# Designing a minibinder against ribosomal protein uS8m

The target is small ribosomal subunit protein uS8m from Pezizomycotina.

Target sequence: MGIQQITNMCSHLQNASRARLGLTSLPNTKYNLALALALHRAGFISSITRGGPHPPTPEALMTYEPEPVTSANVATRRLWVGLKYWNEEPVLKELKPISKPSRLVTASLEQLNRVARGFPAGYMKGLQLGECLFVNTDRGVLEVREAVERKVGGLVLCKVK

Starting binder: DEEEEEEEVRMYKMEAQLRLLEIIENAKDYSSNLSVSELVDKLAKAQEDADSAEEVLEAEEKFVEKHLEGSEAYKKLMKAIKKAYEELAAQ

Predicted structure:
Amino acid sequence: MGIQQITNMCSHLQNASRARLGLTSLPNTKYNLALALALHRAGFISSITRGGPHPPTPEALMTYEPEPVTSANVATRRLWVGLKYWNEEPVLKELKPISKPSRLVTASLEQLNRVARGFPAGYMKGLQLGECLFVNTDRGVLEVREAVERKVGGLVLCKVK
Amino acid sequence: DEEEEEEEVRMYKMEAQLRLLEIIENAKDYSSNLSVSELVDKLAKAQEDADSAEEVLEAEEKFVEKHLEGSEAYKKLMKAIKKAYEELAAQ
């Protein structure tokens, strides 16, 4: 599973938020879905819908039933993500990749605990108010505080605010 | 092998969360005072201890019965869960 997918997703979502889009799409990959679900649980995005190459219409969303992904349709399927705005400002302001193809950043449970509490660890600065860190662990992609709660470390994907 | 089995369980958990999110966000009612994100988070926690695809689906089914019974979302979710069981049985 290539980290370039995460780097691309971060750039795409940040550009879409700055452009004030209501919906934007991502490639339908397990890595993108995992991060999107984590972003949704953390409150940064409003919706995730698996669909085709064109944005779903409001009528289709109202009657939508999930379609299983098959080998016949996998190449055309996309993840459609709803973006959030508060007082006309994006809720999803910035996504900064931490691990990149040129340098993967892994973190132990202890390092994640320090960063979540605002202290630096390794190549990571401590988190500031309003920041979230997303980590790919044996338990899936988790926000750092959940990763600490579940006592797992992993590959540090991105910082989001 | 073992990585593939763990990946399958993780996939079923992610599909359950996506199913819930998609159906509730687009349903006219879901018979709960919890927000969509709260429900998705609670489902994720309910499935935490599941170690097989069947256990993941069982946890999802119980969750939907507990939290969404009697709603439009409940009916759509139970139909989708039944299809997921059928797909699992066909493997």

Every structure and outcome here is a computed prediction, and nothing has been measured experimentally.

## Helices 1 and 2 around target residues 40 to 50

The first variant combines binder changes E6R and L21V, both in helix 1. Glu6 has no lasting contact with the target, while Leu21 rests against target His40, Ser47 and Ile48. Predicted binding is improved, and both changes are kept. Val21 touches the same residues, Arg6 makes no stable contact, and binder Val36 now meets target His40. Position 21 is the likelier source of the gain, though neither change is tested alone.

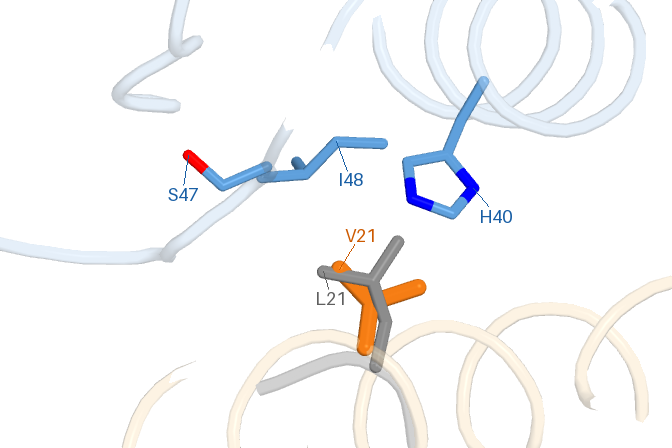
L21V beside target His40, Ser47 and Ile48, with the old side chain gray, the new one orange and target residues blue. Here and below, any dashes link polar atoms that lie close in one sampled model; the description keeps to bonds found in a majority of the models.

V40Y replaces a helix 2 valine that lies against target Arg41. Computed binding goes down, so valine stays. Tyrosine still reaches Arg41, but binder Val21 and Glu25 lose target Ser47, and binder Val36 loses target His40. The bulky ring may push the surfaces apart.

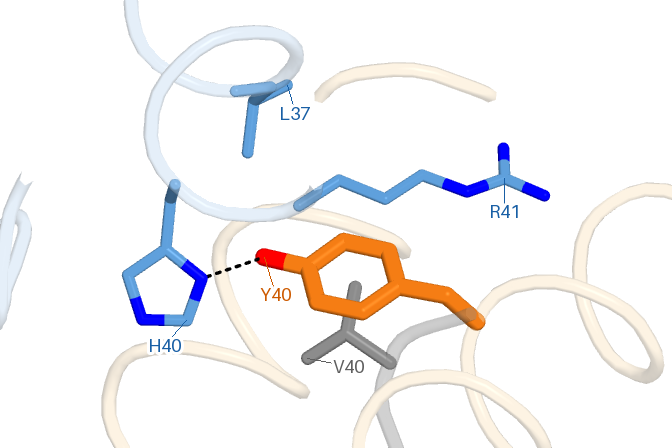
V40Y with target Leu37, His40 and Arg41.

L18F and E22I come together in helix 1. Leu18 sits against target Leu33, Ile48 and Arg50. Binder Glu22 touches target Thr49 and Tyr64, with hydrogen bonds to Tyr64 and the Arg50 backbone. Predicted affinity decreases sharply, and the pair is dropped. The model cannot place this binder reliably. Crowding by phenylalanine or a poor fit of isoleucine could be responsible.

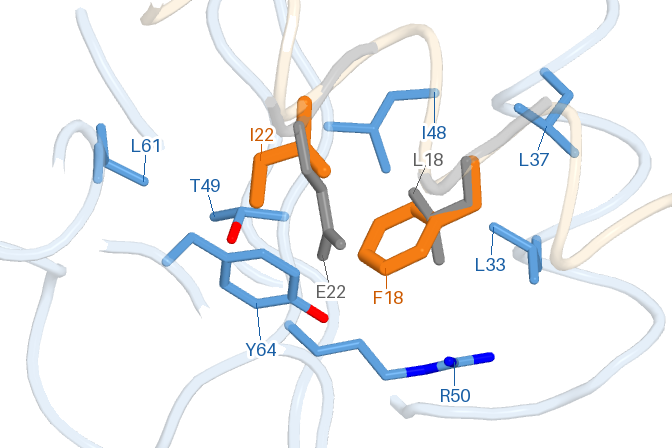
L18F and E22I with target Leu33, Ile48, Thr49, Arg50 and Tyr64.

V21H alters the valine facing target His40, Ser47 and Ile48. This variant is far less likely to bind, by the model, and Val21 remains. No dependable bound arrangement emerges, perhaps because a broad, polar ring fits poorly where an aliphatic side chain sat.

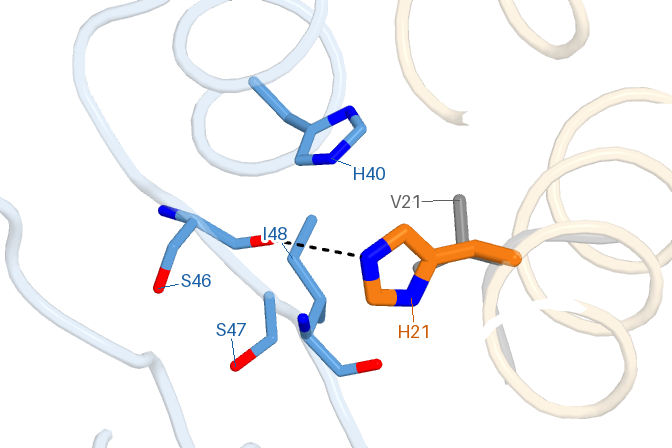
V21H with target His40, Ser46, Ser47 and Ile48.

S37T adds a methyl group to a helix 2 serine that touches target His40. Predicted binding is essentially unchanged, and the change is not kept. Threonine touches target Arg41 instead, while binder Arg19 and Glu87 pick up target Pro66 and Pro68, respectively, with no evident benefit.

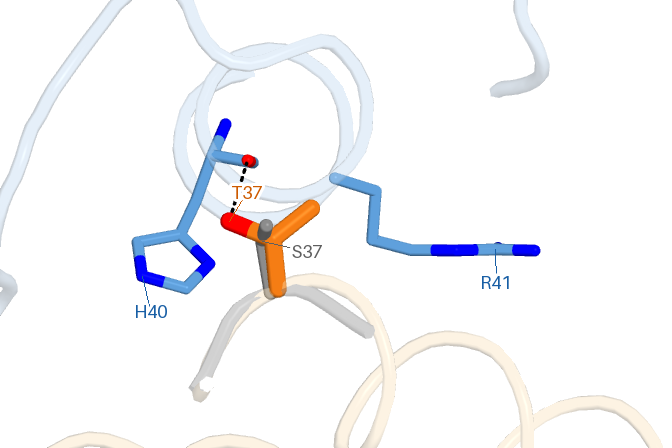
S37T with target His40 and Arg41.

## Contacts near target Arg50, Lys30 and Arg41

E15Q removes the charge from a helix 1 glutamate that forms a salt bridge with target Arg50. Predicted binding is reduced, so Glu15 stays. Glutamine finds no stable partner. Binder Glu22 takes over the bridge and touches target Pro66 but loses its hydrogen bond to target Tyr64, while binder Ser37 bonds to the target His40 backbone. This rearrangement apparently cannot replace the original charge pair.

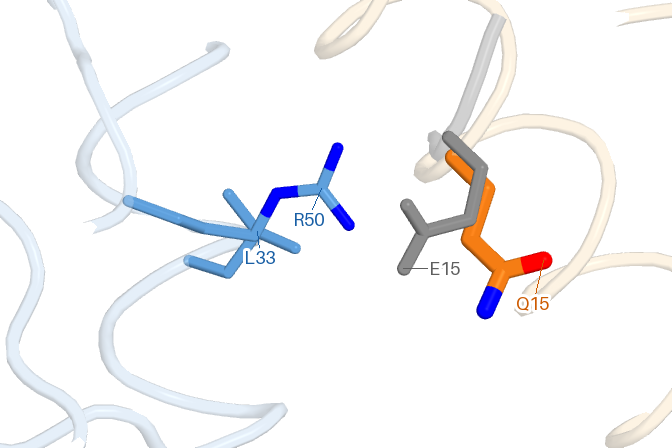
E15Q with target Leu33 and Arg50.

M11Q changes a helix 1 methionine lying against target Lys30. Computed binding holds about level, and methionine is retained. Glutamine makes the same contact, although binder Met14 loses target Leu33. Position 11 seems to tolerate a polar side chain of similar length.

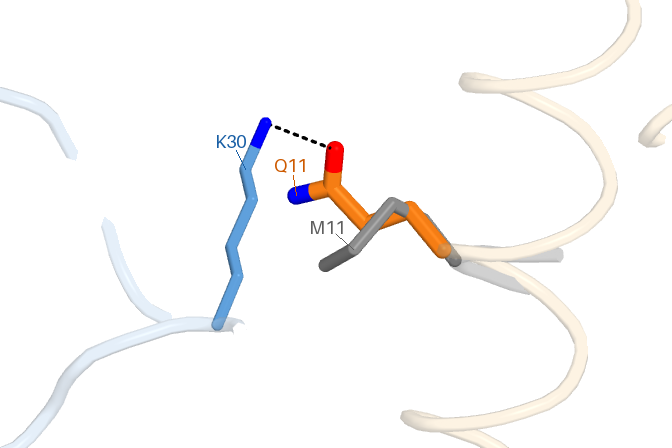
M11Q with target Lys30.

S37R puts a long, charged side chain in place of the serine next to target His40. Predicted affinity increases, and this becomes the best design so far. Arginine spans target His40, Arg41 and Gly43, although binder Val36 loses target His40 and binder Lys76 loses a hydrogen bond to the target Met62 backbone. Its reach probably covers surface that serine and threonine cannot.

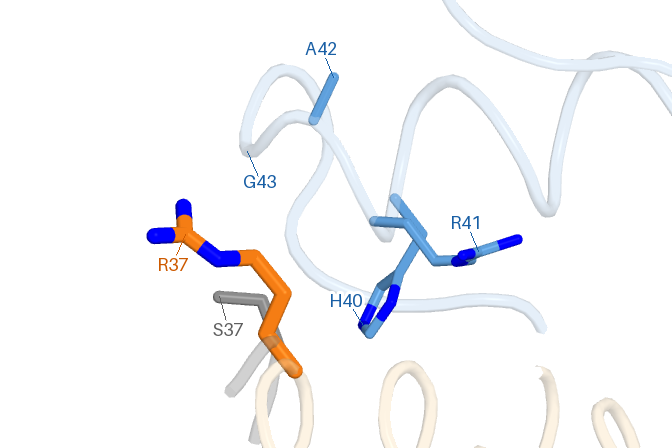
S37R with target His40, Arg41, Ala42 and Gly43.

M14E replaces the helix 1 methionine that covers target Leu33, Ala34 and Leu37. By the model, the variant is less likely to bind, and it is set aside. Glutamate keeps Ala34 and Leu37 but loses Leu33. Binder Met11 leaves target Lys30, and binder Arg10 shifts from the target Asp138 backbone to Asn136 and Gly140. The likely cost is stripping water from a charge to place it on a nonpolar patch.

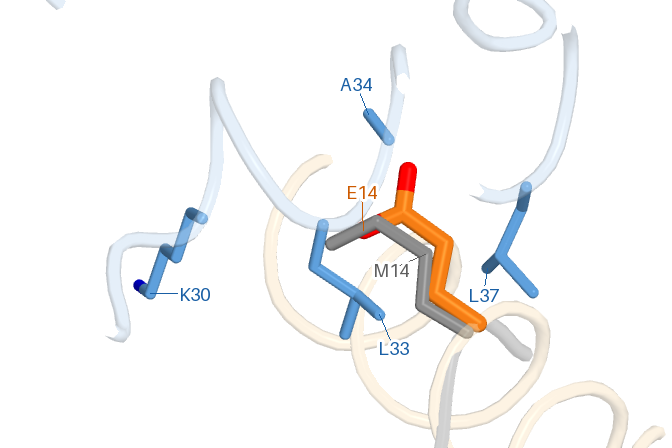
M14E with target Lys30, Leu33, Ala34 and Leu37.

D41N neutralizes a helix 2 aspartate that forms a salt bridge with target Arg41. Predicted binding is about the same, so aspartate stays. Asparagine rests against that arginine and hydrogen-bonds to its backbone, and binder Lys45 gains a salt bridge to target Glu149. Losses may offset this, as binder Glu7 gives up its bridge to target Lys30 and binder Arg37 leaves target His40.

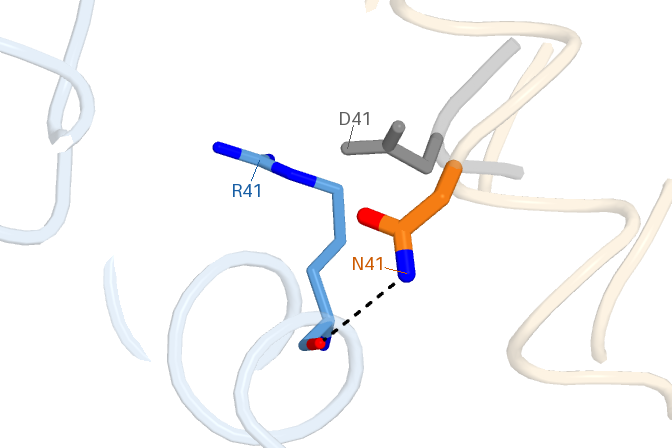
D41N with target Arg41.

## The target strand at Ser47 and the loop at Tyr64

E22M replaces the glutamate that touches target Thr49 and Tyr64 and hydrogen-bonds to Tyr64 and the Arg50 backbone. Computed binding barely moves, and Glu22 is retained. Methionine preserves the packing without those bonds. Binder Lys76 regains the target Met62 backbone, while binder Glu25 loses target Ser47. The bonds at position 22 therefore look dispensable, and their loss alone is unlikely to explain the result of L18F with E22I.

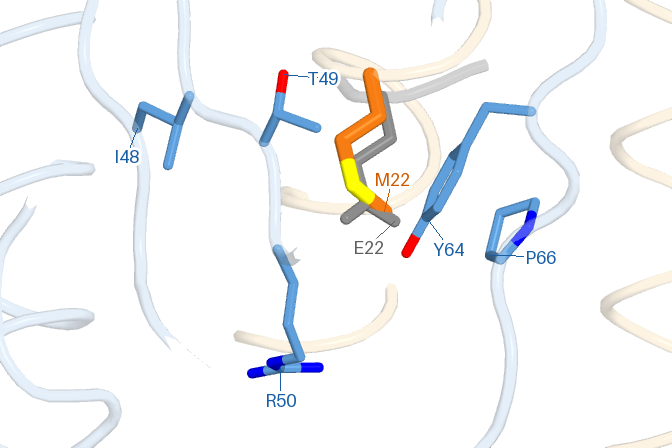
E22M with target Thr49, Arg50, Tyr64 and Pro66.

Q47M and K76L are tried together. Binder Gln47, in helix 2, has no persistent target contact, and Lys76, in helix 4, only grazes target Tyr64 and Glu65. Predicted affinity stays roughly level, and neither is kept. Met47 also lacks a partner and Leu76 just brushes target Tyr64, so both are probably too peripheral to matter much.

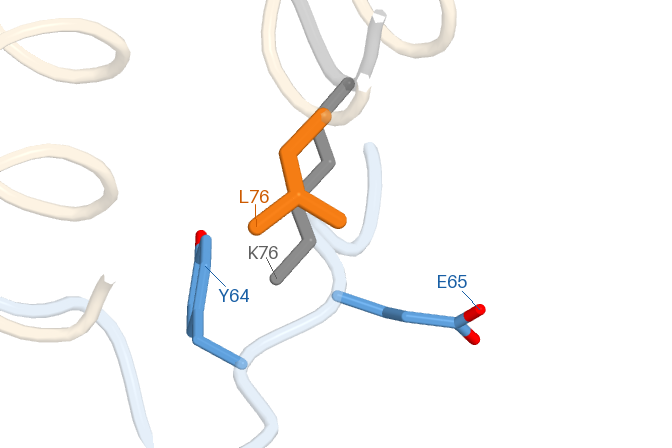
K76L with target Tyr64 and Glu65.

V21I adds one carbon to the valine, which now touches target His40 and Ile48. Computed binding goes up, and the change is carried forward. Isoleucine keeps those contacts and reaches target Ser47 too. It plausibly fills the site better while retaining valine's nonpolar, branched shape, which histidine lacks.

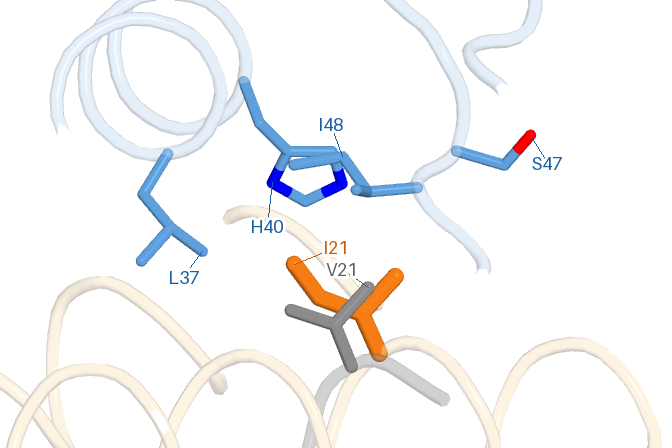
V21I with target Leu37, His40, Ser47 and Ile48.

E15D and K79Y alter residues in salt bridges: binder Glu15 pairs with target Arg50, and binder Lys79, in helix 4, with target Glu65. Predicted binding is reduced, and both changes are discarded. Asp15 keeps its bridge, Tyr79 has no stable contact, and binder Asn26 gains target Tyr64. The lost Glu65 bridge is a plausible cause, but the shorter acid at position 15 may also contribute.

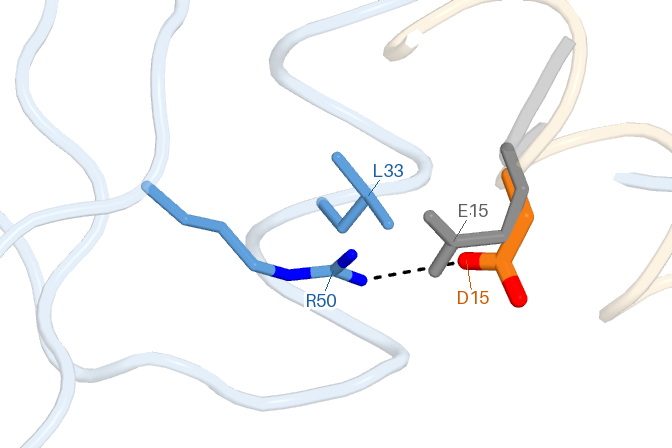
E15D with target Leu33 and Arg50.

Y30Q changes a binder loop residue with no regular target contact. Predicted binding is effectively unchanged, and tyrosine stays. Glutamine does not engage the target either, which probably explains the result.

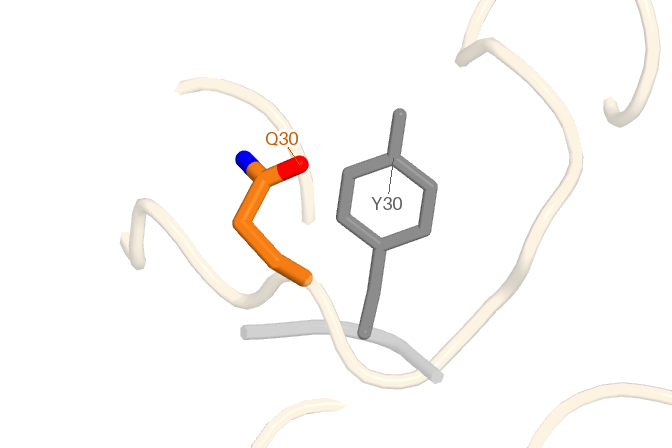
Y30Q, with no target residue near enough to draw.

E87R reverses the charge of a helix 4 residue resting on target Pro68. The variant is about as likely to bind, by the model, and is not adopted. Arginine rests on the same proline, suggesting that this contact depends little on charge.

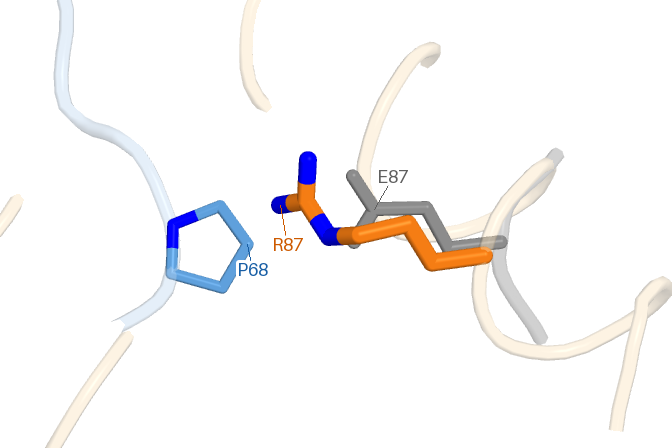
E87R with target Pro68.

## Helix 2 against target Arg41

V40A trims the binder valine that contacts target Arg41. Predicted affinity decreases, and Val40 is retained. Alanine makes no lasting contact. Taken with the tyrosine variant, this suggests that the site suits a side chain of intermediate size.

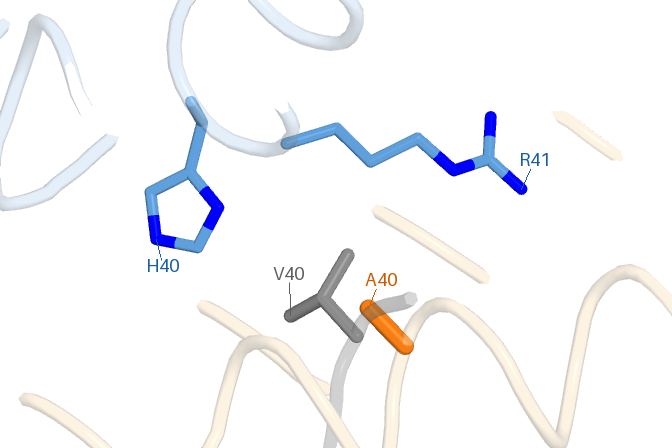
V40A with target His40 and Arg41.

D41N is tried on the best design so far, which now carries Ile21, again replacing the aspartate paired with target Arg41. Predicted binding is improved, and the change is kept. As before, asparagine lies against that arginine and bonds to its backbone, and binder Lys45 pairs with target Glu149. This time binder Gln17 also hydrogen-bonds to target Arg41, and binder Glu7 keeps target Lys30. These differences may tip the balance, showing how a change can depend on the surrounding sequence.

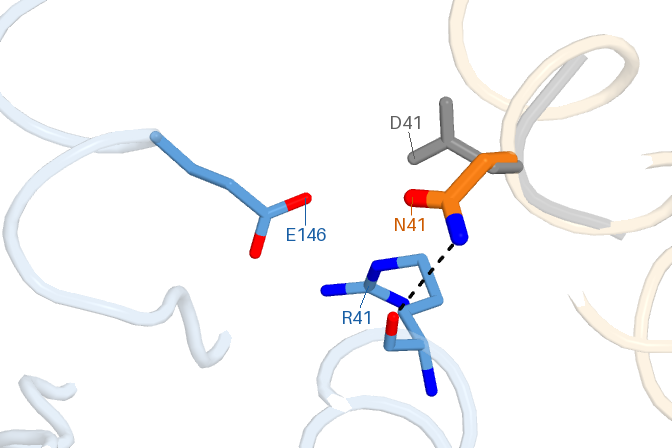
D41N with target Arg41 and Glu146.

## The whole interface

The best design overall carries E6R, L21I, S37R and D41N. Its predicted binding is greatly improved over the start, and its interface is modelled with confidence.

Final binder: DEEEEREEVRMYKMEAQLRLIEIIENAKDYSSNLSVRELVNKLAKAQEDADSAEEVLEAEEKFVEKHLEGSEAYKKLMKAIKKAYEELAAQ

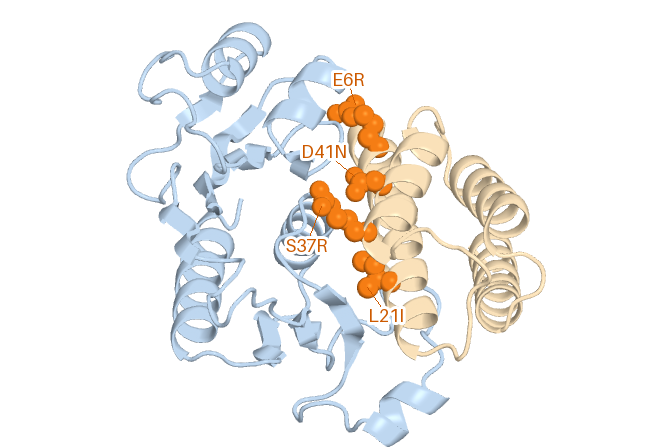
The final complex, with the target pale blue, the binder pale orange and side chains that differ from the start as orange spheres.

The predictions favor a nonpolar stripe on binder helix 1: Met14 on target Leu33, Ala34 and Leu37, Leu18 on target Leu33, Ile48 and Arg50, and Ile21 on target His40, Ser47 and Ile48. Binder position 22 accepts glutamate or methionine against target Thr49 and Tyr64. On helix 2, they favor surrounding target Arg41 with a long arginine at 37, a medium-sized valine at 40 and, alongside Ile21, an asparagine at 41.

Salt bridges border this core. The best supported joins binder Glu15 to target Arg50. Binder Glu7, Lys45, Glu48 and Lys79 pair with target Lys30, Glu149, Arg150 and Glu65, respectively, though none is tested alone.

The predictions argue against an acid at binder position 14, losing the charge at 15, histidine at 21, and a much larger or smaller residue at 40. They also disfavor L18F combined with E22I, and E15D combined with K79Y.